The target is CENP-V/GFA domain-containing protein.

Target sequence: MRRLAGGCLCGTVGYDVADAFGYAMNCHCGQCRRATGSAFKPFAGIERQHLRLTQGADALLIHGDPGQAHDVHCGRCGSLLWSVVRENAWVHVTLGTLIDVPSIRPQMHIFVGSRAAWHEIADDLPQFEAFPA

Starting minibinder sequence: SSEEELGQGMSDEEIYRFLTHAAEGSQMTPKKKKEFRKKLSELRKKGELTFQNAFDLWMALVAEDLKEREAQ

None of these binders has been made or assayed, so all structures and binding effects are computed predictions.

What happens when the starting binder, the first baseline, takes E3D, E5L and L66V? In its opening loop, E3 forms a salt bridge with target R86 and E5 grazes target A130; in helix 3, L66 rests against target M1, A20 and H50.

Result: Predicted binding is about unchanged, and the baseline stays. D3 loses the salt bridge and L5 has no steady partner, while V66 keeps leucine's contacts, suggesting that this patch accepts a smaller hydrophobic residue.

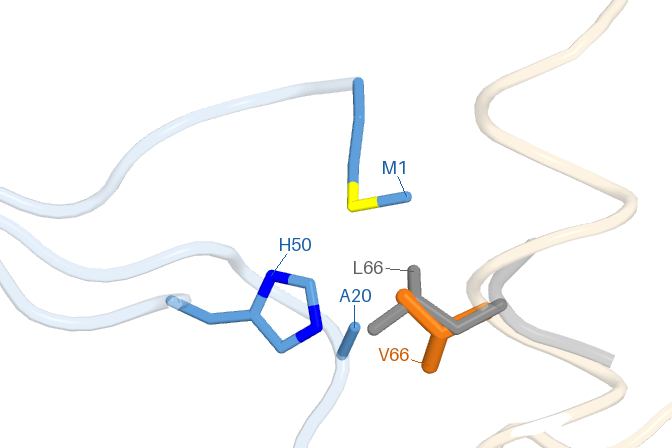
Binder L66V beside target M1, A20 and H50, with the old side chain gray, the new one orange and target residues blue. In every panel, a dashed line is a polar contact in that particular model; the text counts only contacts that most of the models share.

How do Q8K, H21I and L66I fare? Loop residue Q8 brushes target A130 and F131. H21, in helix 1, contacts target Q107 and P126 and hydrogen-bonds to the Q107 backbone, while L66 meets target M1, A20 and H50.

Result: This candidate is predicted to boost binding greatly and becomes the baseline. I21 lies against target M108, P126 and F128, I66 keeps the same partners, and K8 stays peripheral. Isoleucine plausibly suits the nonpolar patch around target F128, though no substitution is isolated.

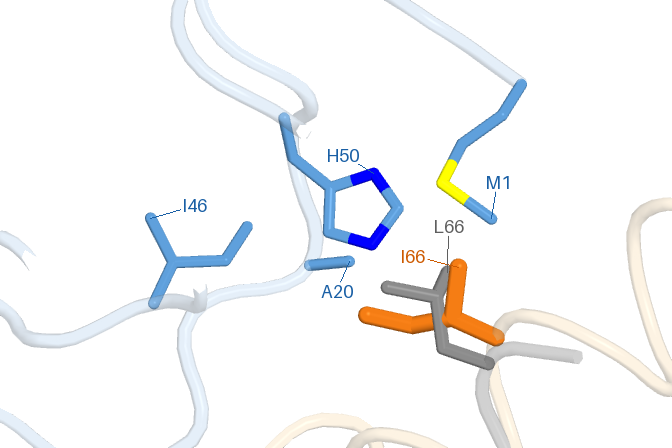
Binder L66I with target M1, A20, I46 and H50.

What does F55M do in helix 3, where the ring leans on target Y23 and R86?

Result: It is predicted to be harmless but brings no gain and is not kept. M55 only skims target R86, so the ring's contacts appear dispensable.

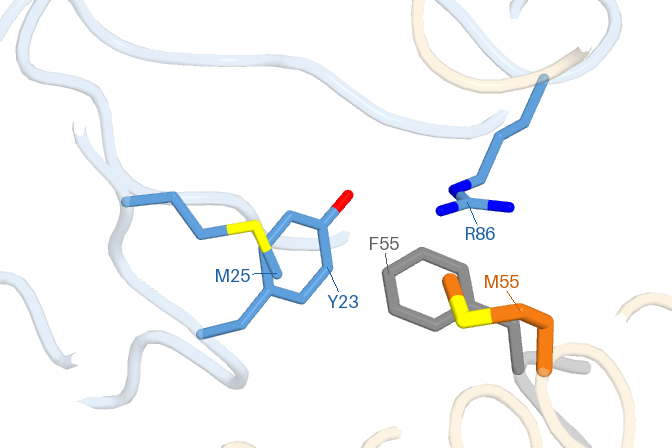
Binder F55M with target Y23, M25 and R86.

What follows from M10D, I21L and E70Y? Loop residue M10 grazes target F128, I21 contacts target M108, P126 and F128, and E70, late in helix 3, brushes target M1 and H50.

Result: The trio is predicted to be very harmful and is dropped. The binder cannot be placed reliably, leaving no contacts to explain why.

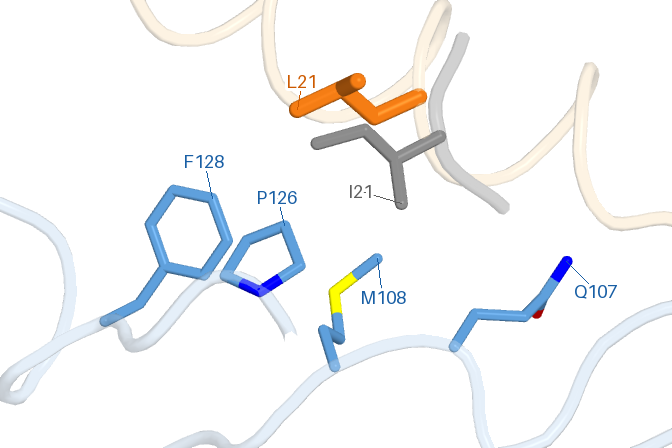
Binder I21L with target Q107, M108, P126 and F128.

Does F18Y matter in helix 1, where phenylalanine nestles among target M25, M108, I110 and F128?

Result: The added hydroxyl is predicted to diminish binding sharply, so F18 stays. Y18 loses target I110, and binder I21 loses target F128. A polar group probably fits poorly among these hydrophobic side chains.

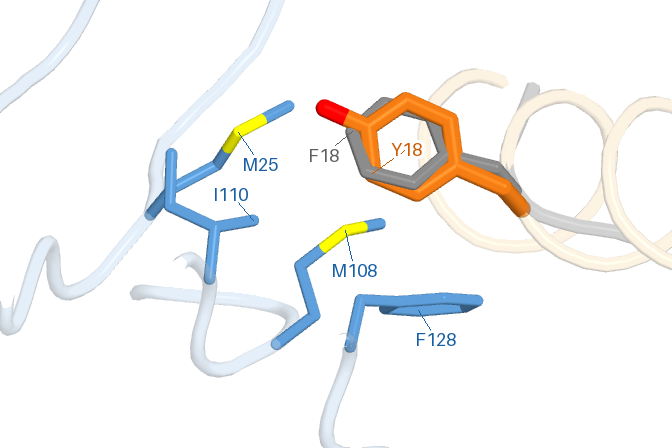
Binder F18Y with target M25, M108, I110 and F128.

What about the loop substitutions E3F, G9Q and Q27S? E3 touches target V85, pairs with target R86 and hydrogen-bonds to target H92. G9 skims target F131 and P132, and Q27 meets target S103.

Result: Together they are predicted to be harmful and are set aside. F3 shifts to target Y23, M25 and I110, Q9 reaches target A130 and F131, and S27 bonds to the target backbone at A20 and F21. These gains may not repay the loss of E3's polar interactions.

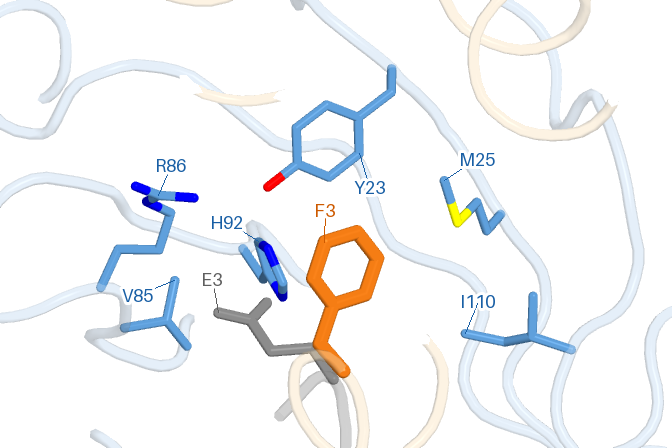
Binder E3F with target Y23, M25, V85, R86, H92 and I110.

How does the baseline respond to K8L, I21Y and D56E? K8 lightly touches target F131, I21 sits on target M108, P126 and F128, and D56 in helix 3 grazes target R86.

Result: Binding is predicted to diminish greatly, and the baseline holds. No dependable complex emerges; tyrosine may be too bulky at position 21, but the other substitutions could share the blame.

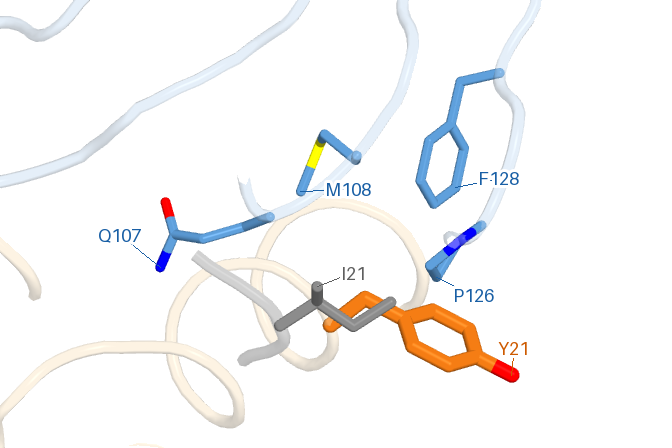
Binder I21Y with target Q107, M108, P126 and F128.

What comes of L6M, Q27H and V62A? Loop residue L6 contacts target I110 and F111, Q27 meets target S103, and V62 in helix 3 rests on target G22 and W90.

Result: Predicted to be very harmful, this candidate is discarded. Its placement is uncertain, so lost hydrophobic contact at binder position 6 or 62 is only a guess.

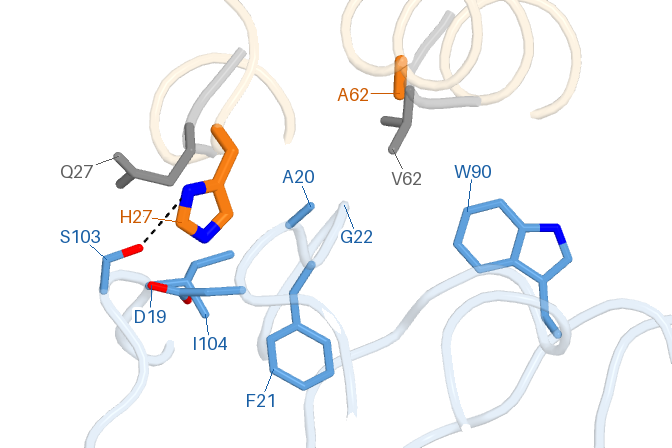
Binder Q27H and V62A with target residues including A20, G22, W90 and S103.

Does M59L change anything in helix 3, where methionine lies against target R86 and W90?

Result: The swap is predicted to be harmless, with no advantage, and M59 remains. L59 keeps both partners and adds target Y23, so a similarly sized nonpolar residue seems to serve equally well.

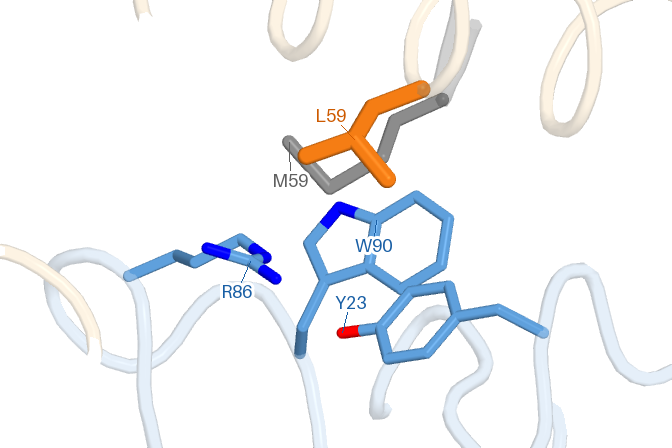
Binder M59L with target Y23, R86 and W90.

What is the effect of S2F, which enlarges a loop residue touching target F111?

Result: Little change in binding is predicted, and the baseline stands. F2 reaches target F43, H92 and I110, while binder E3 loses packing against target V85 and H92. Gain and loss may cancel.

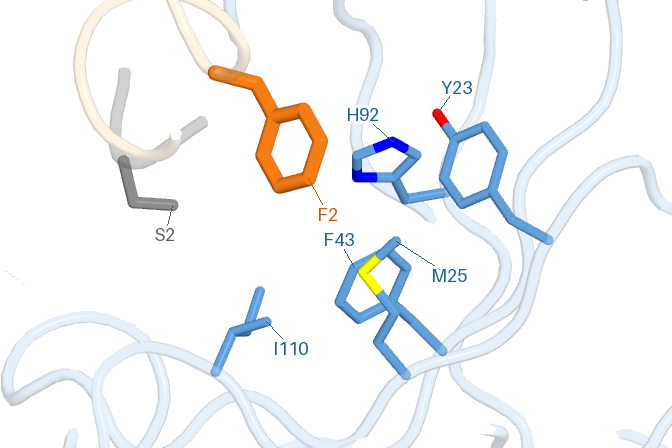
Binder S2F, with the old binder laid onto the new pose, near target F43, H92 and I110.

How do L6F, S26W and Q27F play out in the loops? L6 rests on target I110 and F111, S26 brushes target F21, G22 and I104, and Q27 contacts target S103.

Result: The set is predicted to diminish binding severely and is not kept. Three larger aromatic side chains may crowd the interface, but there is no trustworthy bound structure to confirm this.

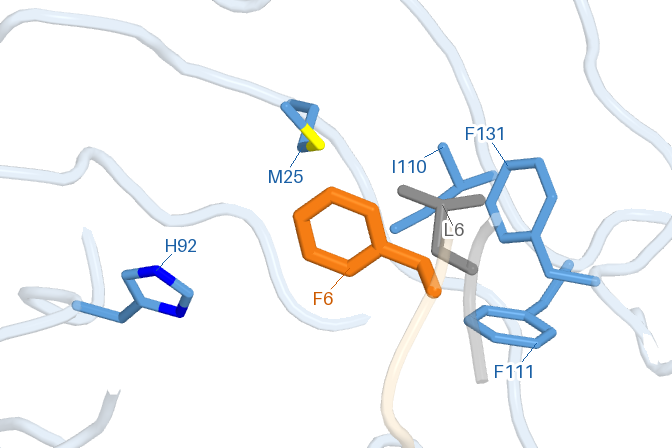
Binder L6F with target M25, H92, I110, F111 and F131.

What does E70F do alone, given that the glutamate only grazes target M1 and H50?

Result: It is predicted to be very harmful, so E70 stays. F70 settles against target M1, A18 and H50, while contacts shift as far away as binder E3 and Q27. The local contacts do not explain the decline.

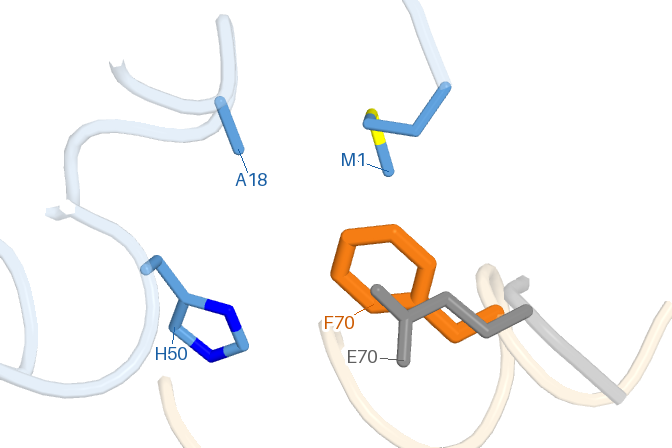
Binder E70F with target M1, A18 and H50.

Where do E5Y, I21F and R69W lead? E5 now contacts target F111, I21 covers target M108, P126 and F128, and R69 in helix 3 meets target M1.

Result: This combination is predicted to diminish binding greatly and is rejected. The binder finds no convincing position. As with tyrosine, a large ring at position 21 is a possible but unproven cause.

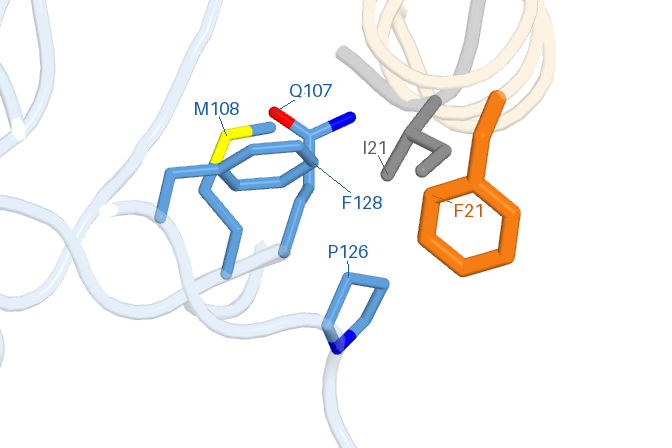
Binder I21F with target Q107, M108, P126 and F128.

How does E70N fare, placing a neutral polar residue where glutamate skims target M1 and H50?

Result: Asparagine is predicted to be very harmful and is not adopted. N70 makes the same faint contacts, while binder I21 loses target F128. Glutamate's charge or its support of the helix may matter more than what it touches.

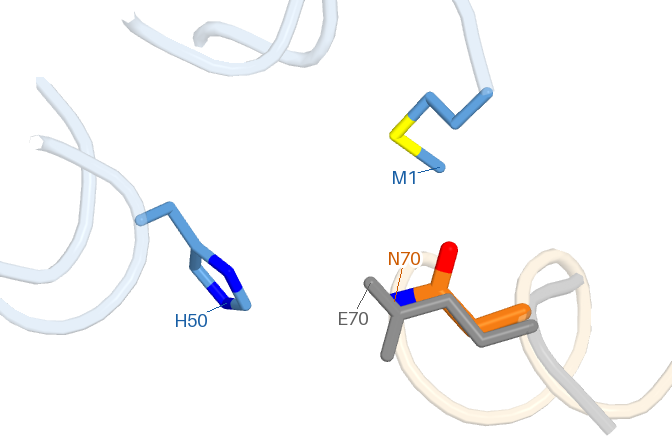
Binder E70N with target M1 and H50.

And what of E70H, at that same light contact with target M1 and H50?

Result: Binding is again predicted to diminish sharply, leaving the baseline in place. H70 leans on target M1, which binder I66 loses. Every replacement for E70 removes a negative charge, a plausible common cause, although no salt bridge to the target is seen there.

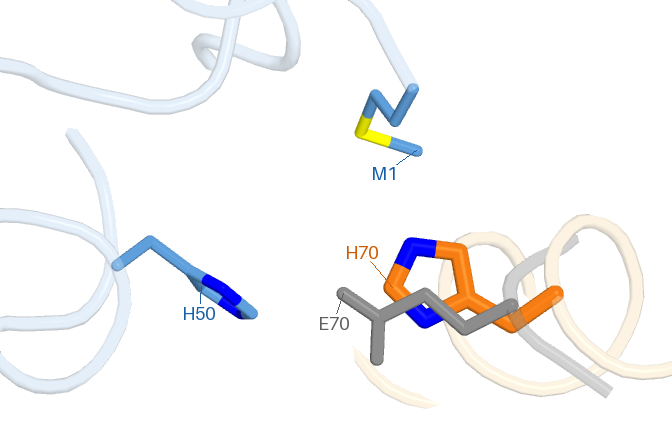
Binder E70H with target M1 and H50.

What happens with W58F in helix 3, where tryptophan hydrogen-bonds to the backbone of target G22?

Result: The substitution is predicted to be helpful and joins the baseline. F58 gives up the hydrogen bond but fits against target G22 and Y23, and binder Q27 gains bonds to the target backbone at D19 and F21. A smaller ring may sit more comfortably here.

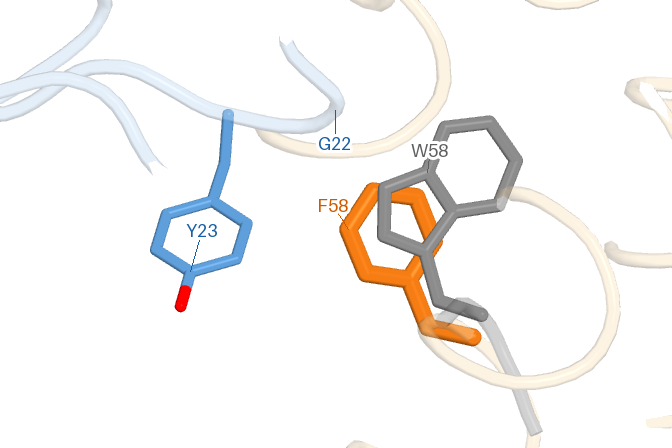
Binder W58F with target G22 and Y23.

How do E5I, F55M and F58H compare with this baseline, in which E5 brushes target F111, F55 contacts target Y23, and F58 meets target G22 and Y23?

Result: They are predicted to boost binding, and all three carry forward. I5 rests on target F111, M55 lies against target Y23 and W90, and H58 both touches target G22 and hydrogen-bonds to its backbone. Histidine may combine a compact ring with tryptophan's bonding ability, but its share of the gain cannot be separated.

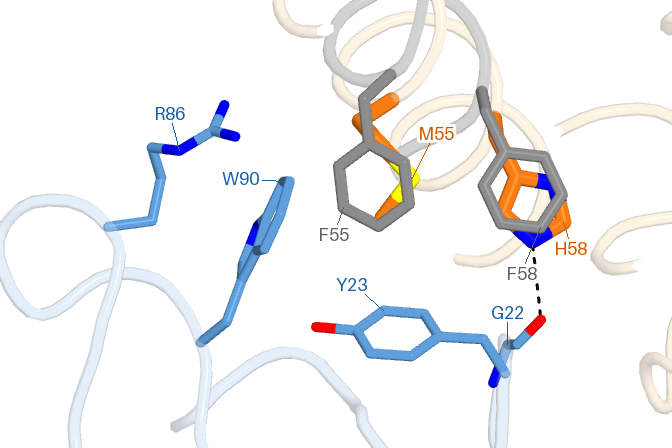
Binder F55M and F58H with target G22, Y23, R86 and W90.

What do S2Y, Q52Y and M59I bring? S2 touches target C29 and F111 and bonds through its backbone to target Q31. In helix 3, Q52 grazes target R86, and M59 contacts target Y23, I46 and W90.

Result: The candidate is predicted to be harmful and is set aside. Y2 trades target C29 and Q31 for H92, Y52 has no steady partner, and I59 trades target Y23 and I46 for R86. Binder E3 also switches its salt bridge from target K41 to R86, so a displaced opening loop may contribute.

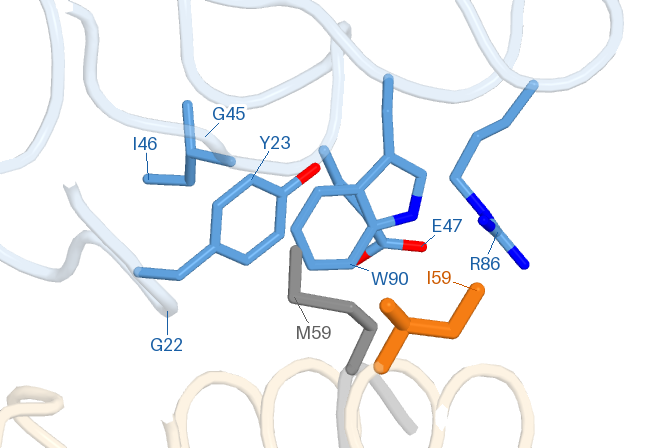
Binder M59I with target residues including Y23, I46, R86 and W90.

What is the outcome of I21V, H58E and R69P? I21 contacts target M108, P126 and F128 and bonds through its backbone to target Q107, H58 bonds to target G22, and R69 meets target M1.

Result: These are predicted to diminish binding greatly, and the baseline is retained. V21 no longer reaches target F128, E58 touches target G22 without the hydrogen bond, and P69 loses target M1. Proline may also disrupt helix 3, so any of the three could contribute.

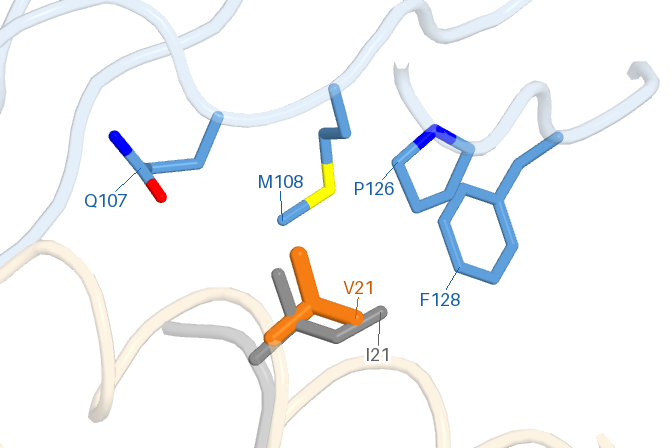
Binder I21V with target Q107, M108, P126 and F128.

The best design overall carries E5I, Q8K, H21I, F55M, W58H and L66I, and is predicted to bind far better than the start.

Final sequence: SSEEILGKGMSDEEIYRFLTIAAEGSQMTPKKKKEFRKKLSELRKKGELTFQNAMDLHMALVAEDIKEREAQ

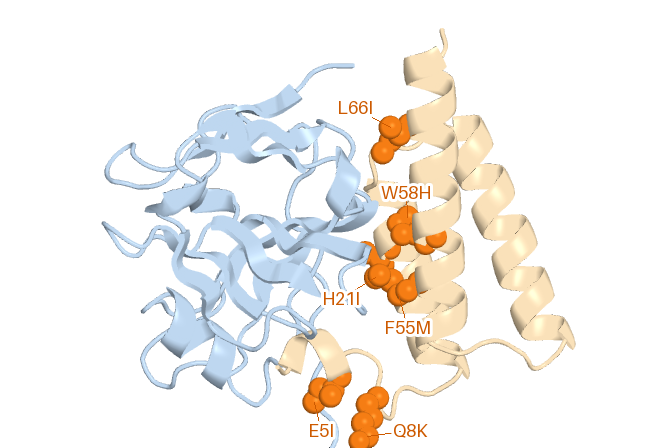
The final complex, with the target pale blue, the binder pale orange and side chains that differ from the start as orange spheres.

The predictions favor a binder that covers target M25, M108, P126 and F128 with nonpolar side chains, namely F18 and I21, and meets target I110 and F111 with the aliphatic I5 and L6. Along helix 3, they favor a compact ring at 58 against target G22, methionine at 55 and 59 near target Y23 and W90, and an aliphatic residue at 66 against target M1, A20 and H50. F55 and L59 each do about as well as methionine on an earlier baseline. Polar contacts complete the modelled interface, with binder E3 and D56 forming salt bridges to target K41 and R86, respectively.

The predictions most clearly disfavor adding a hydroxyl to binder F18 or replacing E70, despite its slight contact. Large aromatics at 21, several bulky loop substitutions at once and proline in helix 3 also look unfavorable, though that evidence comes only from combined substitutions.